Designing a minibinder against a DUF6817 domain

A leucine on one of the target's helices is our landmark: in the starting model, both of the binder's contacting helices meet at this residue. The target is a DUF6817 domain-containing protein from Actinomycetes, possibly a single domain of it, and the minibinder has 67 residues.

Target sequence: MSATLARWQADPAIQAAGLCHACYGTDGFDVSLMRLDERPVLGALIGQPAEELVYLYGSCDRAAVYPQFRSDGPVIFRDRFTGETHCPSEKDCRAFMELTAANELDVLARDSALAAKHSAGLFRLFKQARGYLSDAAWQACEEQLGSAPWER

Starting binder: PSKNYLELLRIVIKQLVYHKENGEYLGISNEEMIEKLSRIIRNFGKRHGIDDEEVEKMIKFVRTVLR

In silico complex, binder last:
């Protein structure tokens, strides 16, 4: 994940967040390294901007949030830890999608069964969210996930 | 964060995740892993010019995860 973000020339805060993305857990993943009351420790380690991205990434209620990523409207983000909603800035929405694309491409590159199962659905998500993706992230999504010309 | 700091952080995170998933099965205690990672962090910091404050923050992070 971090090597992919470096290749895309993501900001240093985004790269640090990528390394630590699972520290508070993520929706649908088993591993959590830290409790939410330990956020100051991670903030001291990687800086507050990077820590805020780790929280944003880990707090995502994916079923509620992924449909919100459209080029034509605001993102209403549901926090799965608190149950509350908020509208991240455009910059934070772009950082979120950069992290999401890098993570999903890295996971699918390492697991052909997951790639076969999820590539089409993830490509539709990233195509819908194209306006939030960097050009490098979108090109990588097309190359790895865009196997069929009629799906473009 | 410098390129070397991010590389050290990558190593530490990978080891912490592995230990959380496998350490009890492999018979490696949390305290043994803290000692191992502390040595790795200090040695890497000396070799690659990571300042002592950043080294100690990373060791504190390891202790927080493995307490």
């Amino acid at each position: 994940m971090s090597a992919t973000l470096a290749r895309w020339q993501a900001d240093p805060a985004i790269q640090a967040a990528g390394l630590c993305h699972a520290c508070y857990g993520t929706d649908g993943f088993d591993v959590s390294l830290m409790r939410l009351d330990e956020r100051p420790v991670l903030g001291a380690l990687i800086g507050q901007p990077a820590e805020e991205l780790v929280y944003l990434y880990g707090s995502c209620d994916r079923a509620a949030v992924y449909p919100q990523f459209r080029s034509d409207g605001p993102v209403i983000f549901r926090d799965r830890f608190t149950g509350e909603t908020h509208c991240p800035s455009e910059k934070d929405c772009r950082a979120f999608m950069e992290l999401t694309a890098a993570n999903e491409l890295d996971v699918l590159a390492r697991d052909s069964a997951l790639a076969a199962k999820h590539s089409a659905g993830l490509f539709r998500l990233f195509k819908q969210a194209r306006g939030y993706l960097s050009d490098a992230a979108w090109q990588a999504c097309e190359e790895q996930l865009g196997s069929a010309p009629w799906e473009r | 964060p410098s390129k070397n700091y991010l590389e050290l952080l990558r190593i530490v995170i990978k080891q912490l995740v592995y230990h959380k998933e496998n350490g009890e099965y492999l018979g490696i205690s949390n305290e043994e892993m803290i000692e191992k990672l502390s040595r790795i962090i200090r040695n890497f910091g000396k070799r690659h010019g990571i300042d002592d404050e950043e080294v100690e923050k990373m060791i504190k992070f390891v202790r927080t995860v493995l307490r």

Our landmark is target L45. Binder helix 1 approaches it with Y5 and L9, then runs past target A16, L19 and C20 to L33. Helix 3 covers target L45, V41, M34 and L33, and the binder's last residue, R67, pairs with target E38.

All structures and binding outcomes here are computational estimates, and none has been measured. Each design makes replacements in the binder and is compared with the parent sequence, the best one so far.

Design 1. We begin with R10→K in helix 1, and predicted affinity is lower. Lysine keeps the positive charge and lies against target L19, just as arginine does. The contacts therefore don't explain the loss, and we keep arginine.

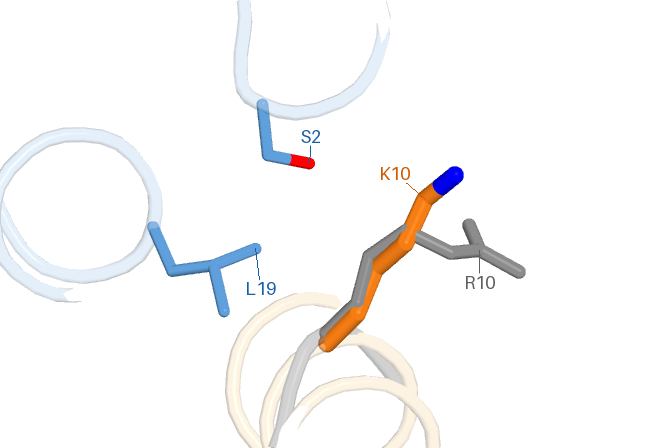
R10→K near target S2 and L19, with the old side chain in gray, the new one in orange and target residues in blue. Here and below, any dashes link polar atoms that lie close in one sampled model; a bond that most other predictions lack is treated as absent in the text.

Design 2. With F61→W/V65→F in helix 3, the modelled interaction gets much weaker. In the parent sequence, F61 rests against target M34, V41 and L45, and V65 meets L33. The variant cannot be placed reliably. Both side chains grow, so crowding is plausible, but we cannot say which is responsible.

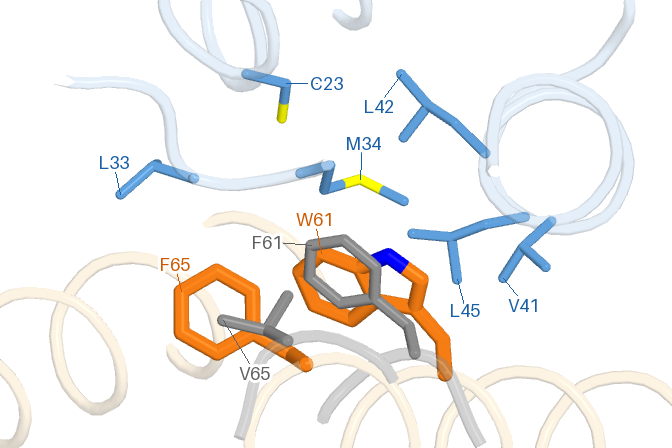
F61→W/V65→F with target C23, L33, M34, V41, L42 and L45.

Design 3. K57→W, also in helix 3, underperforms badly in silico. The lysine only grazes target A44 and L45, yet with tryptophan there is no trustworthy model of the complex. Perhaps this edge accommodates a flexible chain more readily than a broad, rigid ring.

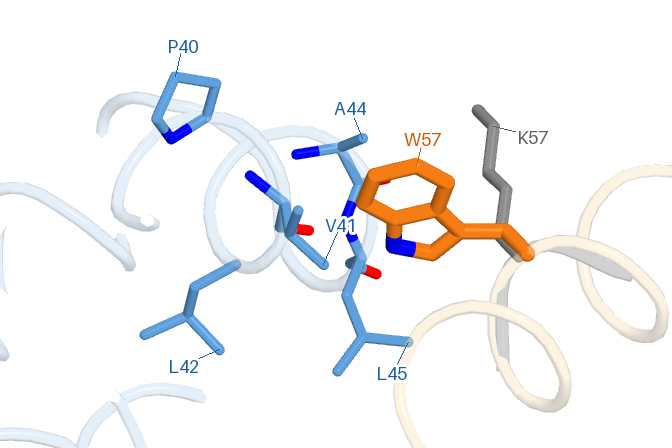
K57→W laid onto the parent's pose, near target V41, A44 and L45.

Design 4. E21→R, in helix 1, comes out ahead in the prediction. The glutamate just brushes target V31, and the arginine makes no lasting contact with the target. Reversing the charge might improve longer-range electrostatics or the binder's own stability, but no direct interaction accounts for the gain. R21 joins the parent sequence.

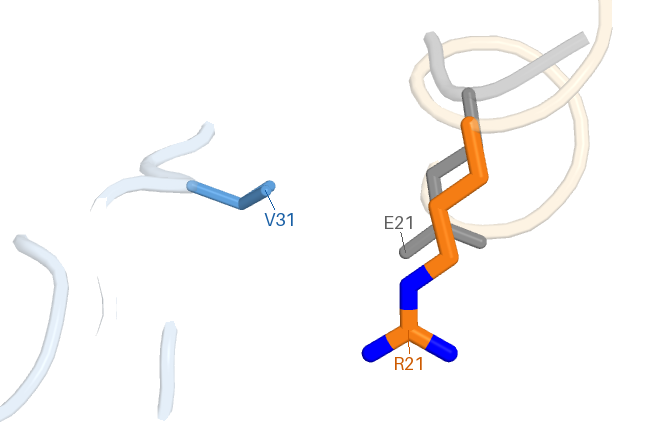
E21→R beside target V31.

Design 5. The pair R10→Q/R67→W is predicted to bind far more weakly. In the parent sequence, R10 touches target L19, while R67 lies along target R35, despite their like charges, and forms a salt bridge with E38. The variant has no dependable placement. Tryptophan cannot make that salt bridge, which may matter, although the two replacements are not separated here.

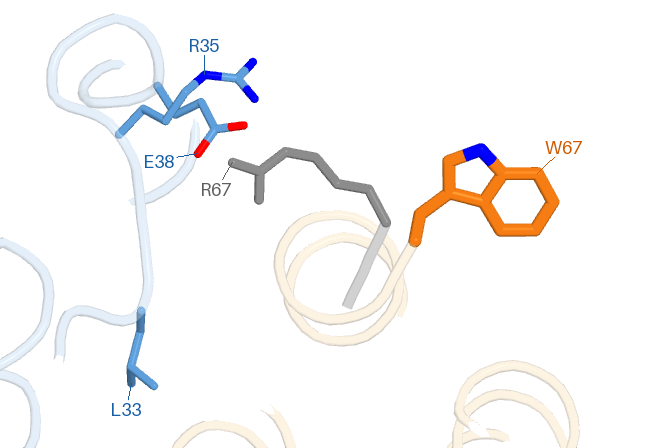
R67→W laid onto the parent's pose, with target L33, R35 and E38.

Design 6. For K60→A in helix 3, predicted affinity is much lower. Neither lysine nor alanine touches the target consistently here, so look at the neighbours. Binder K57 settles against target A44, but R67 loses both its proximity to R35 and its salt bridge with E38. The replacement may act indirectly, by shifting how the end of the binder sits.

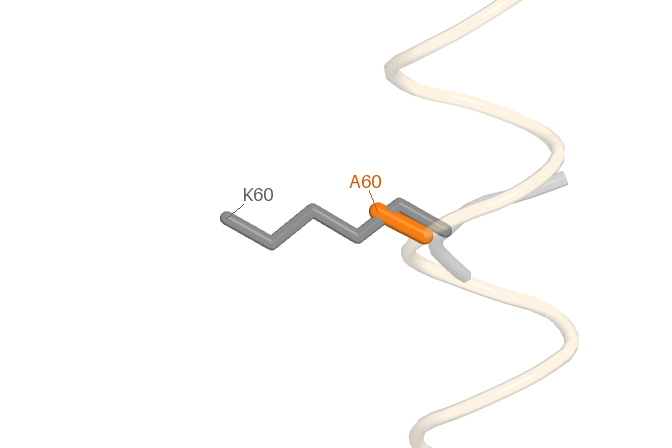
Close-up of K60→A, with no target residue near enough to be drawn.

Design 7. M58→K/R67→E comes out behind in the prediction. K58 still reaches target L45, but brings a charge where methionine offers a nonpolar surface. E67 lets go of the target, as we might expect of an acid facing E38. Elsewhere, binder L9, L16 and F61 pick up target I46, L33 and L42, respectively, while V17 leaves L33 and T64 leaves E38. Either replacement could be behind the loss.

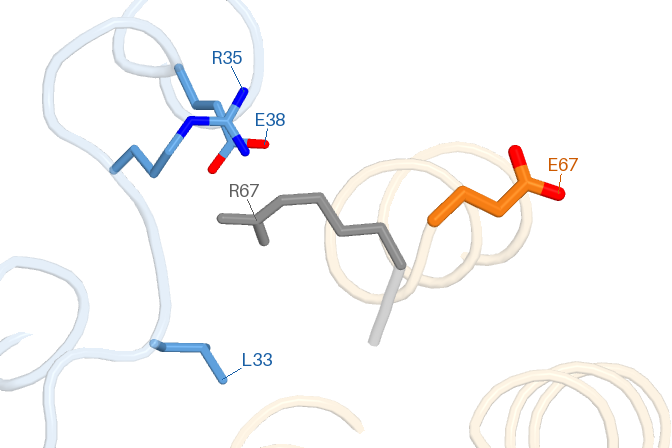
R67→E with target L33, R35 and E38.

Design 8. With K57→Y, the modelled interaction gets much weaker. The lysine's light touch on target A44 and L45 gives way to a complex too uncertain to interpret. Tyrosine resembles tryptophan in this respect, supporting the idea that large rings fit this edge poorly.

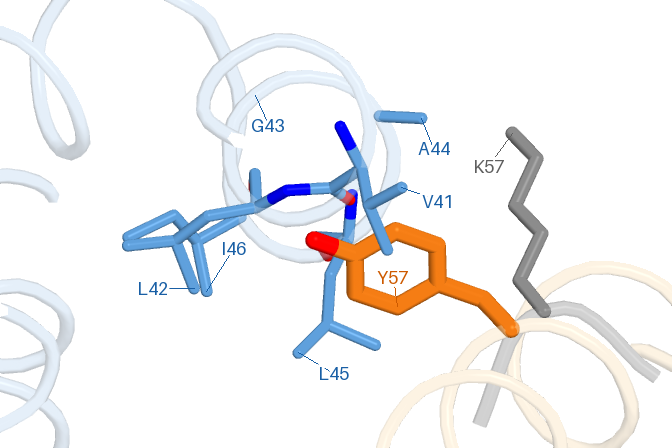
K57→Y laid onto the parent's pose, near target V41, A44, L45 and I46.

Design 9. P1→A, at the binder's amino terminus, is predicted to bind much more weakly. Proline has no regular partner on the target in this parent, yet the alanine variant finds no convincing position. The contacts leave this result unexplained.

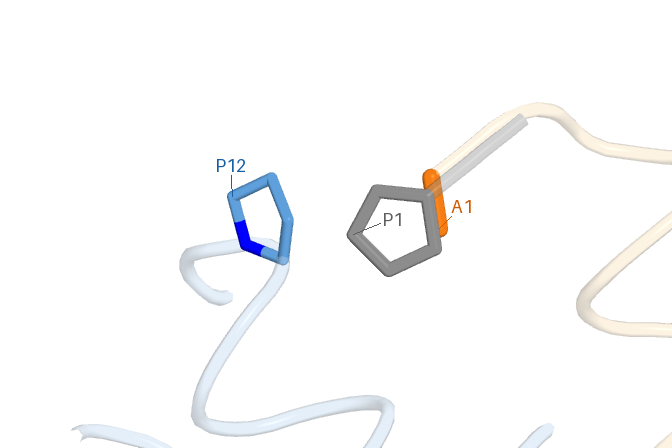
P1→A laid onto the parent's pose, beside target P12.

Design 10. V17→L/R67→E underperforms by a wide margin in silico. V17, in helix 1, normally meets target L33, and R67 pairs with E38; the variant's placement is unreliable. The larger leucine might disturb the fit, or the reversed charge might be costly. Both designs containing E67 fall behind, but each carries a second replacement.

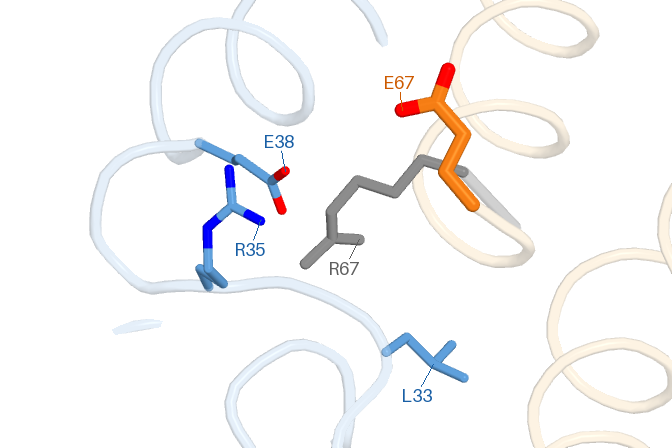
R67→E laid onto the parent's pose, with target L33, R35 and E38.

Design 11. Predicted affinity drops steeply with V17→T/F61→T. T17 hardly reaches target L33. F61 spans target C23, M34 and L45 in this parent, whereas T61 touches V41 and L45. Binder I13 and L16 now meet L33, and V65 meets M34, without rescuing the design. A small polar threonine is probably a poor substitute for a ring on this hydrophobic surface, though position 17 may contribute too.

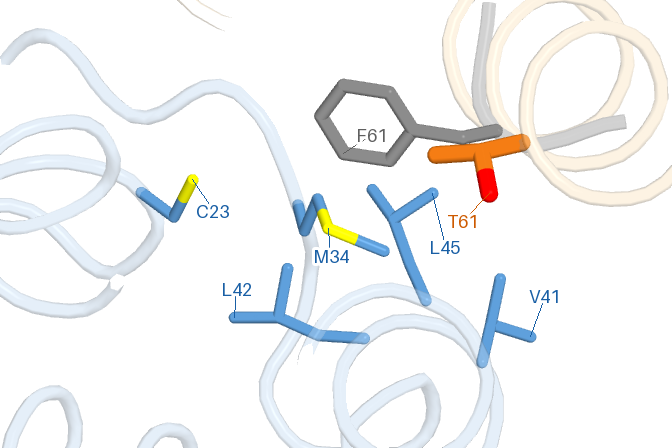
F61→T among target C23, M34, V41, L42 and L45.

Design 12. L9→Q, in helix 1, comes out far behind in the prediction. Leucine sits against target L19 and C20, and with glutamine no credible complex emerges. Burying an amide without hydrogen-bond partners is costly, so the likely lesson is that this position needs a nonpolar side chain.

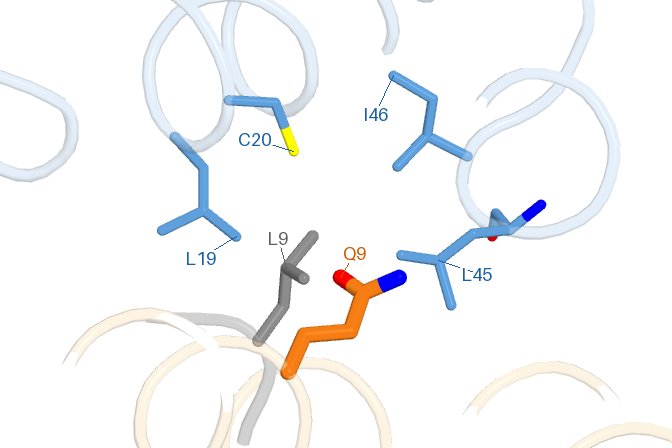
L9→Q with target L19, C20, L45 and I46.

Design 13. With P1→Y, the modelled interaction gets far weaker. Again there is no persistent proline contact to lose, and again the variant cannot be placed with confidence. Since small and large replacements fare alike, proline's restricted backbone may matter, but that is conjecture.

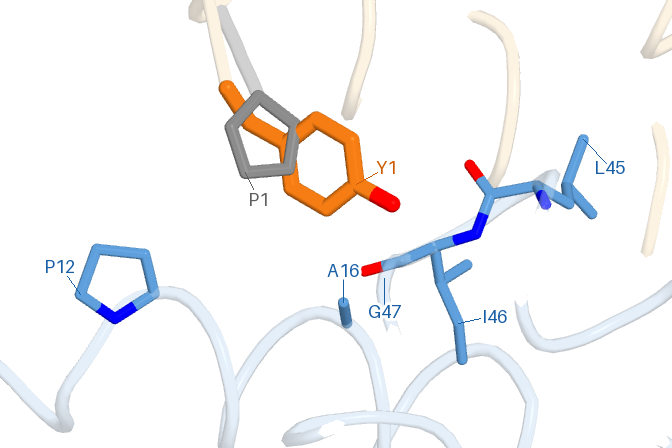
P1→Y laid onto the parent's pose, near target P12, A16, L45 and I46.

Design 14. I13→V/V17→Q, both in helix 1, outperforms the parent sequence in silico. I13 presses against target C20, while the shorter V13 only skims L19, C20 and L33. Q17 keeps the contact with L33, presumably through its methylene groups, leaving the amide free to face water. Together they may let the helix settle more comfortably, though neither can be credited alone. We carry both forward, alongside R21.

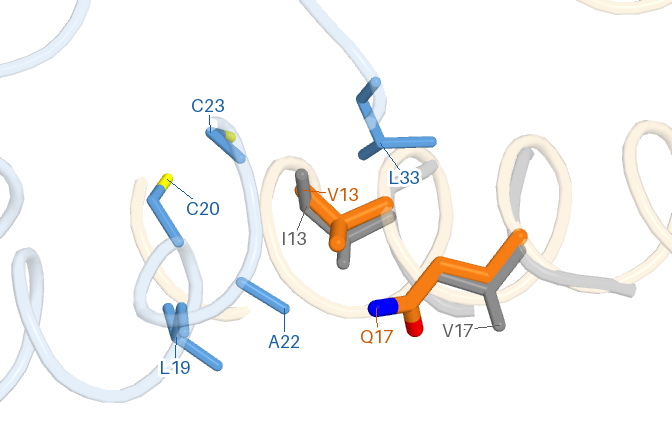
I13→V/V17→Q with target L19, C20, A22, C23 and L33.

Design 15. R10→E leaves predicted affinity about the same. Glutamate keeps the contact with target L19 and adds a hydrogen bond to target S2. A new hydrogen bond need not bring a net gain, since polar groups give up water to form it. The parent sequence stays as it is.

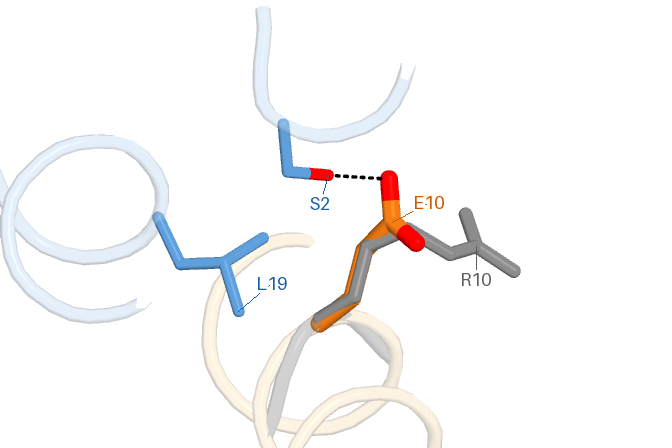
R10→E with target S2 and L19.

Design 16. K57→N comes out roughly level in the prediction. Lysine rests against target A44 in the current parent; asparagine does too, and adds a hydrogen bond to that residue's backbone. A compact, neutral side chain is thus tolerated, which fits the idea that bulk troubled the aromatic variants. We retain K57.

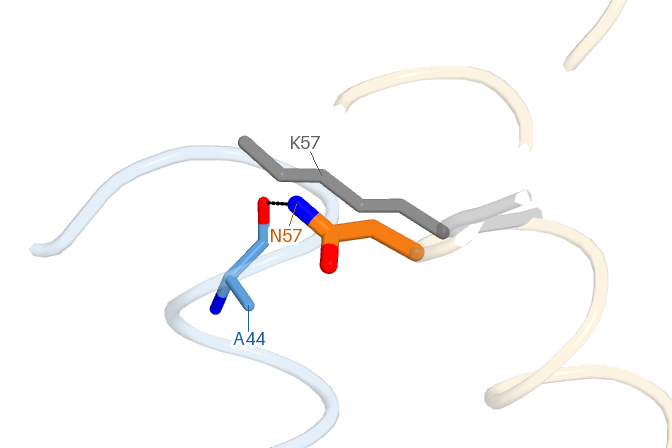
K57→N beside target A44.

Design 17. With R10→S, the modelled interaction is essentially unchanged. Even serine reaches target L19, so this parent seems to need neither length nor positive charge here. Why lysine underperforms in the starting sequence remains unclear. R10 stays.

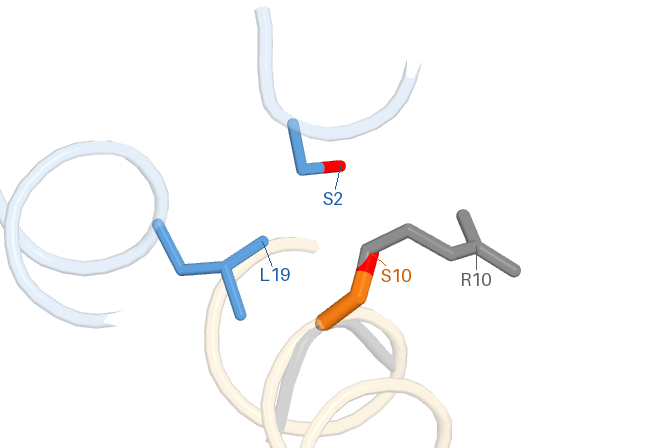
R10→S with target S2 and L19.

Design 18. T64→Y, in helix 3, is predicted to bind far more weakly. Threonine fits against target E38 and V41, and the tyrosine variant yields no reliable arrangement. The ring may simply be too large for the space between the two proteins.

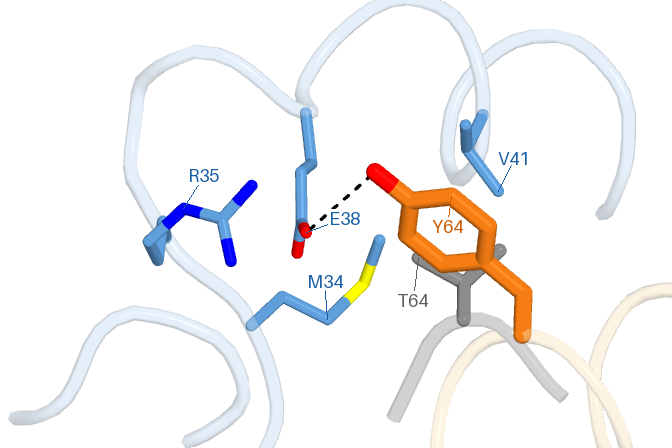
T64→Y with target M34, R35, E38 and V41.

Design 19. For Y5→F in helix 1, predicted affinity is higher. Tyrosine makes a hydrogen bond to the backbone of target L45; phenylalanine, lacking the hydroxyl, makes a nonpolar contact with that leucine instead. Binder L9 trades L45 for A16, K57 gains L45, and F61 gains L42. Closer hydrophobic packing appears to outweigh the lost bond, and we keep F5.

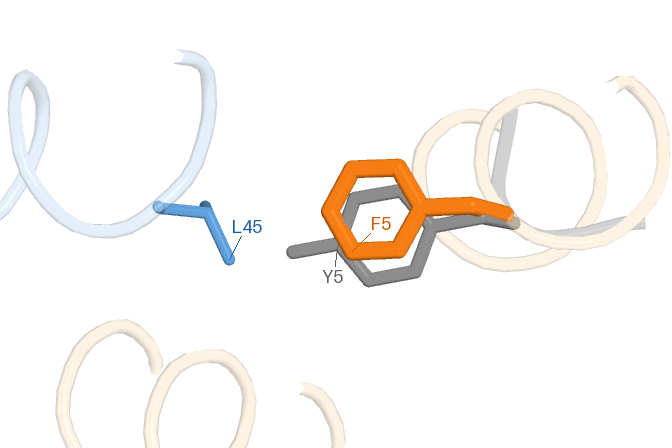
Y5→F beside target L45.

That makes design 19 the best overall, carrying Y5→F/I13→V/V17→Q/E21→R. It has a confidently modelled interface and is predicted to bind much more tightly than the starting design.

Final binder: PSKNFLELLRIVVKQLQYHKRNGEYLGISNEEMIEKLSRIIRNFGKRHGIDDEEVEKMIKFVRTVLR

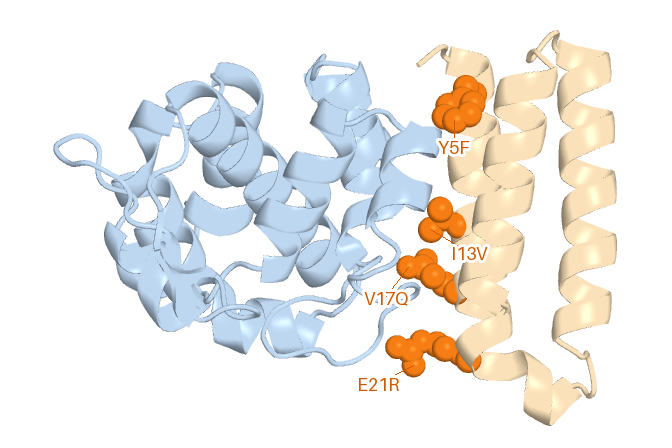
The whole final complex, with the target in pale blue, the binder in pale orange and the side chains that differ from the start as orange spheres.

So what does this target want? The predictions favor a hydrophobic core, with binder F5, M58 and F61 around target L45, F61 also reaching C23, M34 and L42, and L6 and L9 covering A16 and L19. At position 5 they prefer phenylalanine to tyrosine, and at 9, leucine to glutamine. Near target C20 and L33, they favor the smaller V13 together with polar Q17, while V65 also covers L33.

Around the rim, they favor a small residue at 64, arginine at 21, and lysine or asparagine at 57. Position 10 accepts arginine, glutamate or serine. R67 and its salt bridge to target E38 look worth keeping, although that position is never changed alone. Finally, the predictions argue against large aromatic rings at 57 or 64, against enlarging 61 and 65 together, and against assuming that P1 and K60 are dispensable: both touch the target in the final model, at P12 and V41, respectively.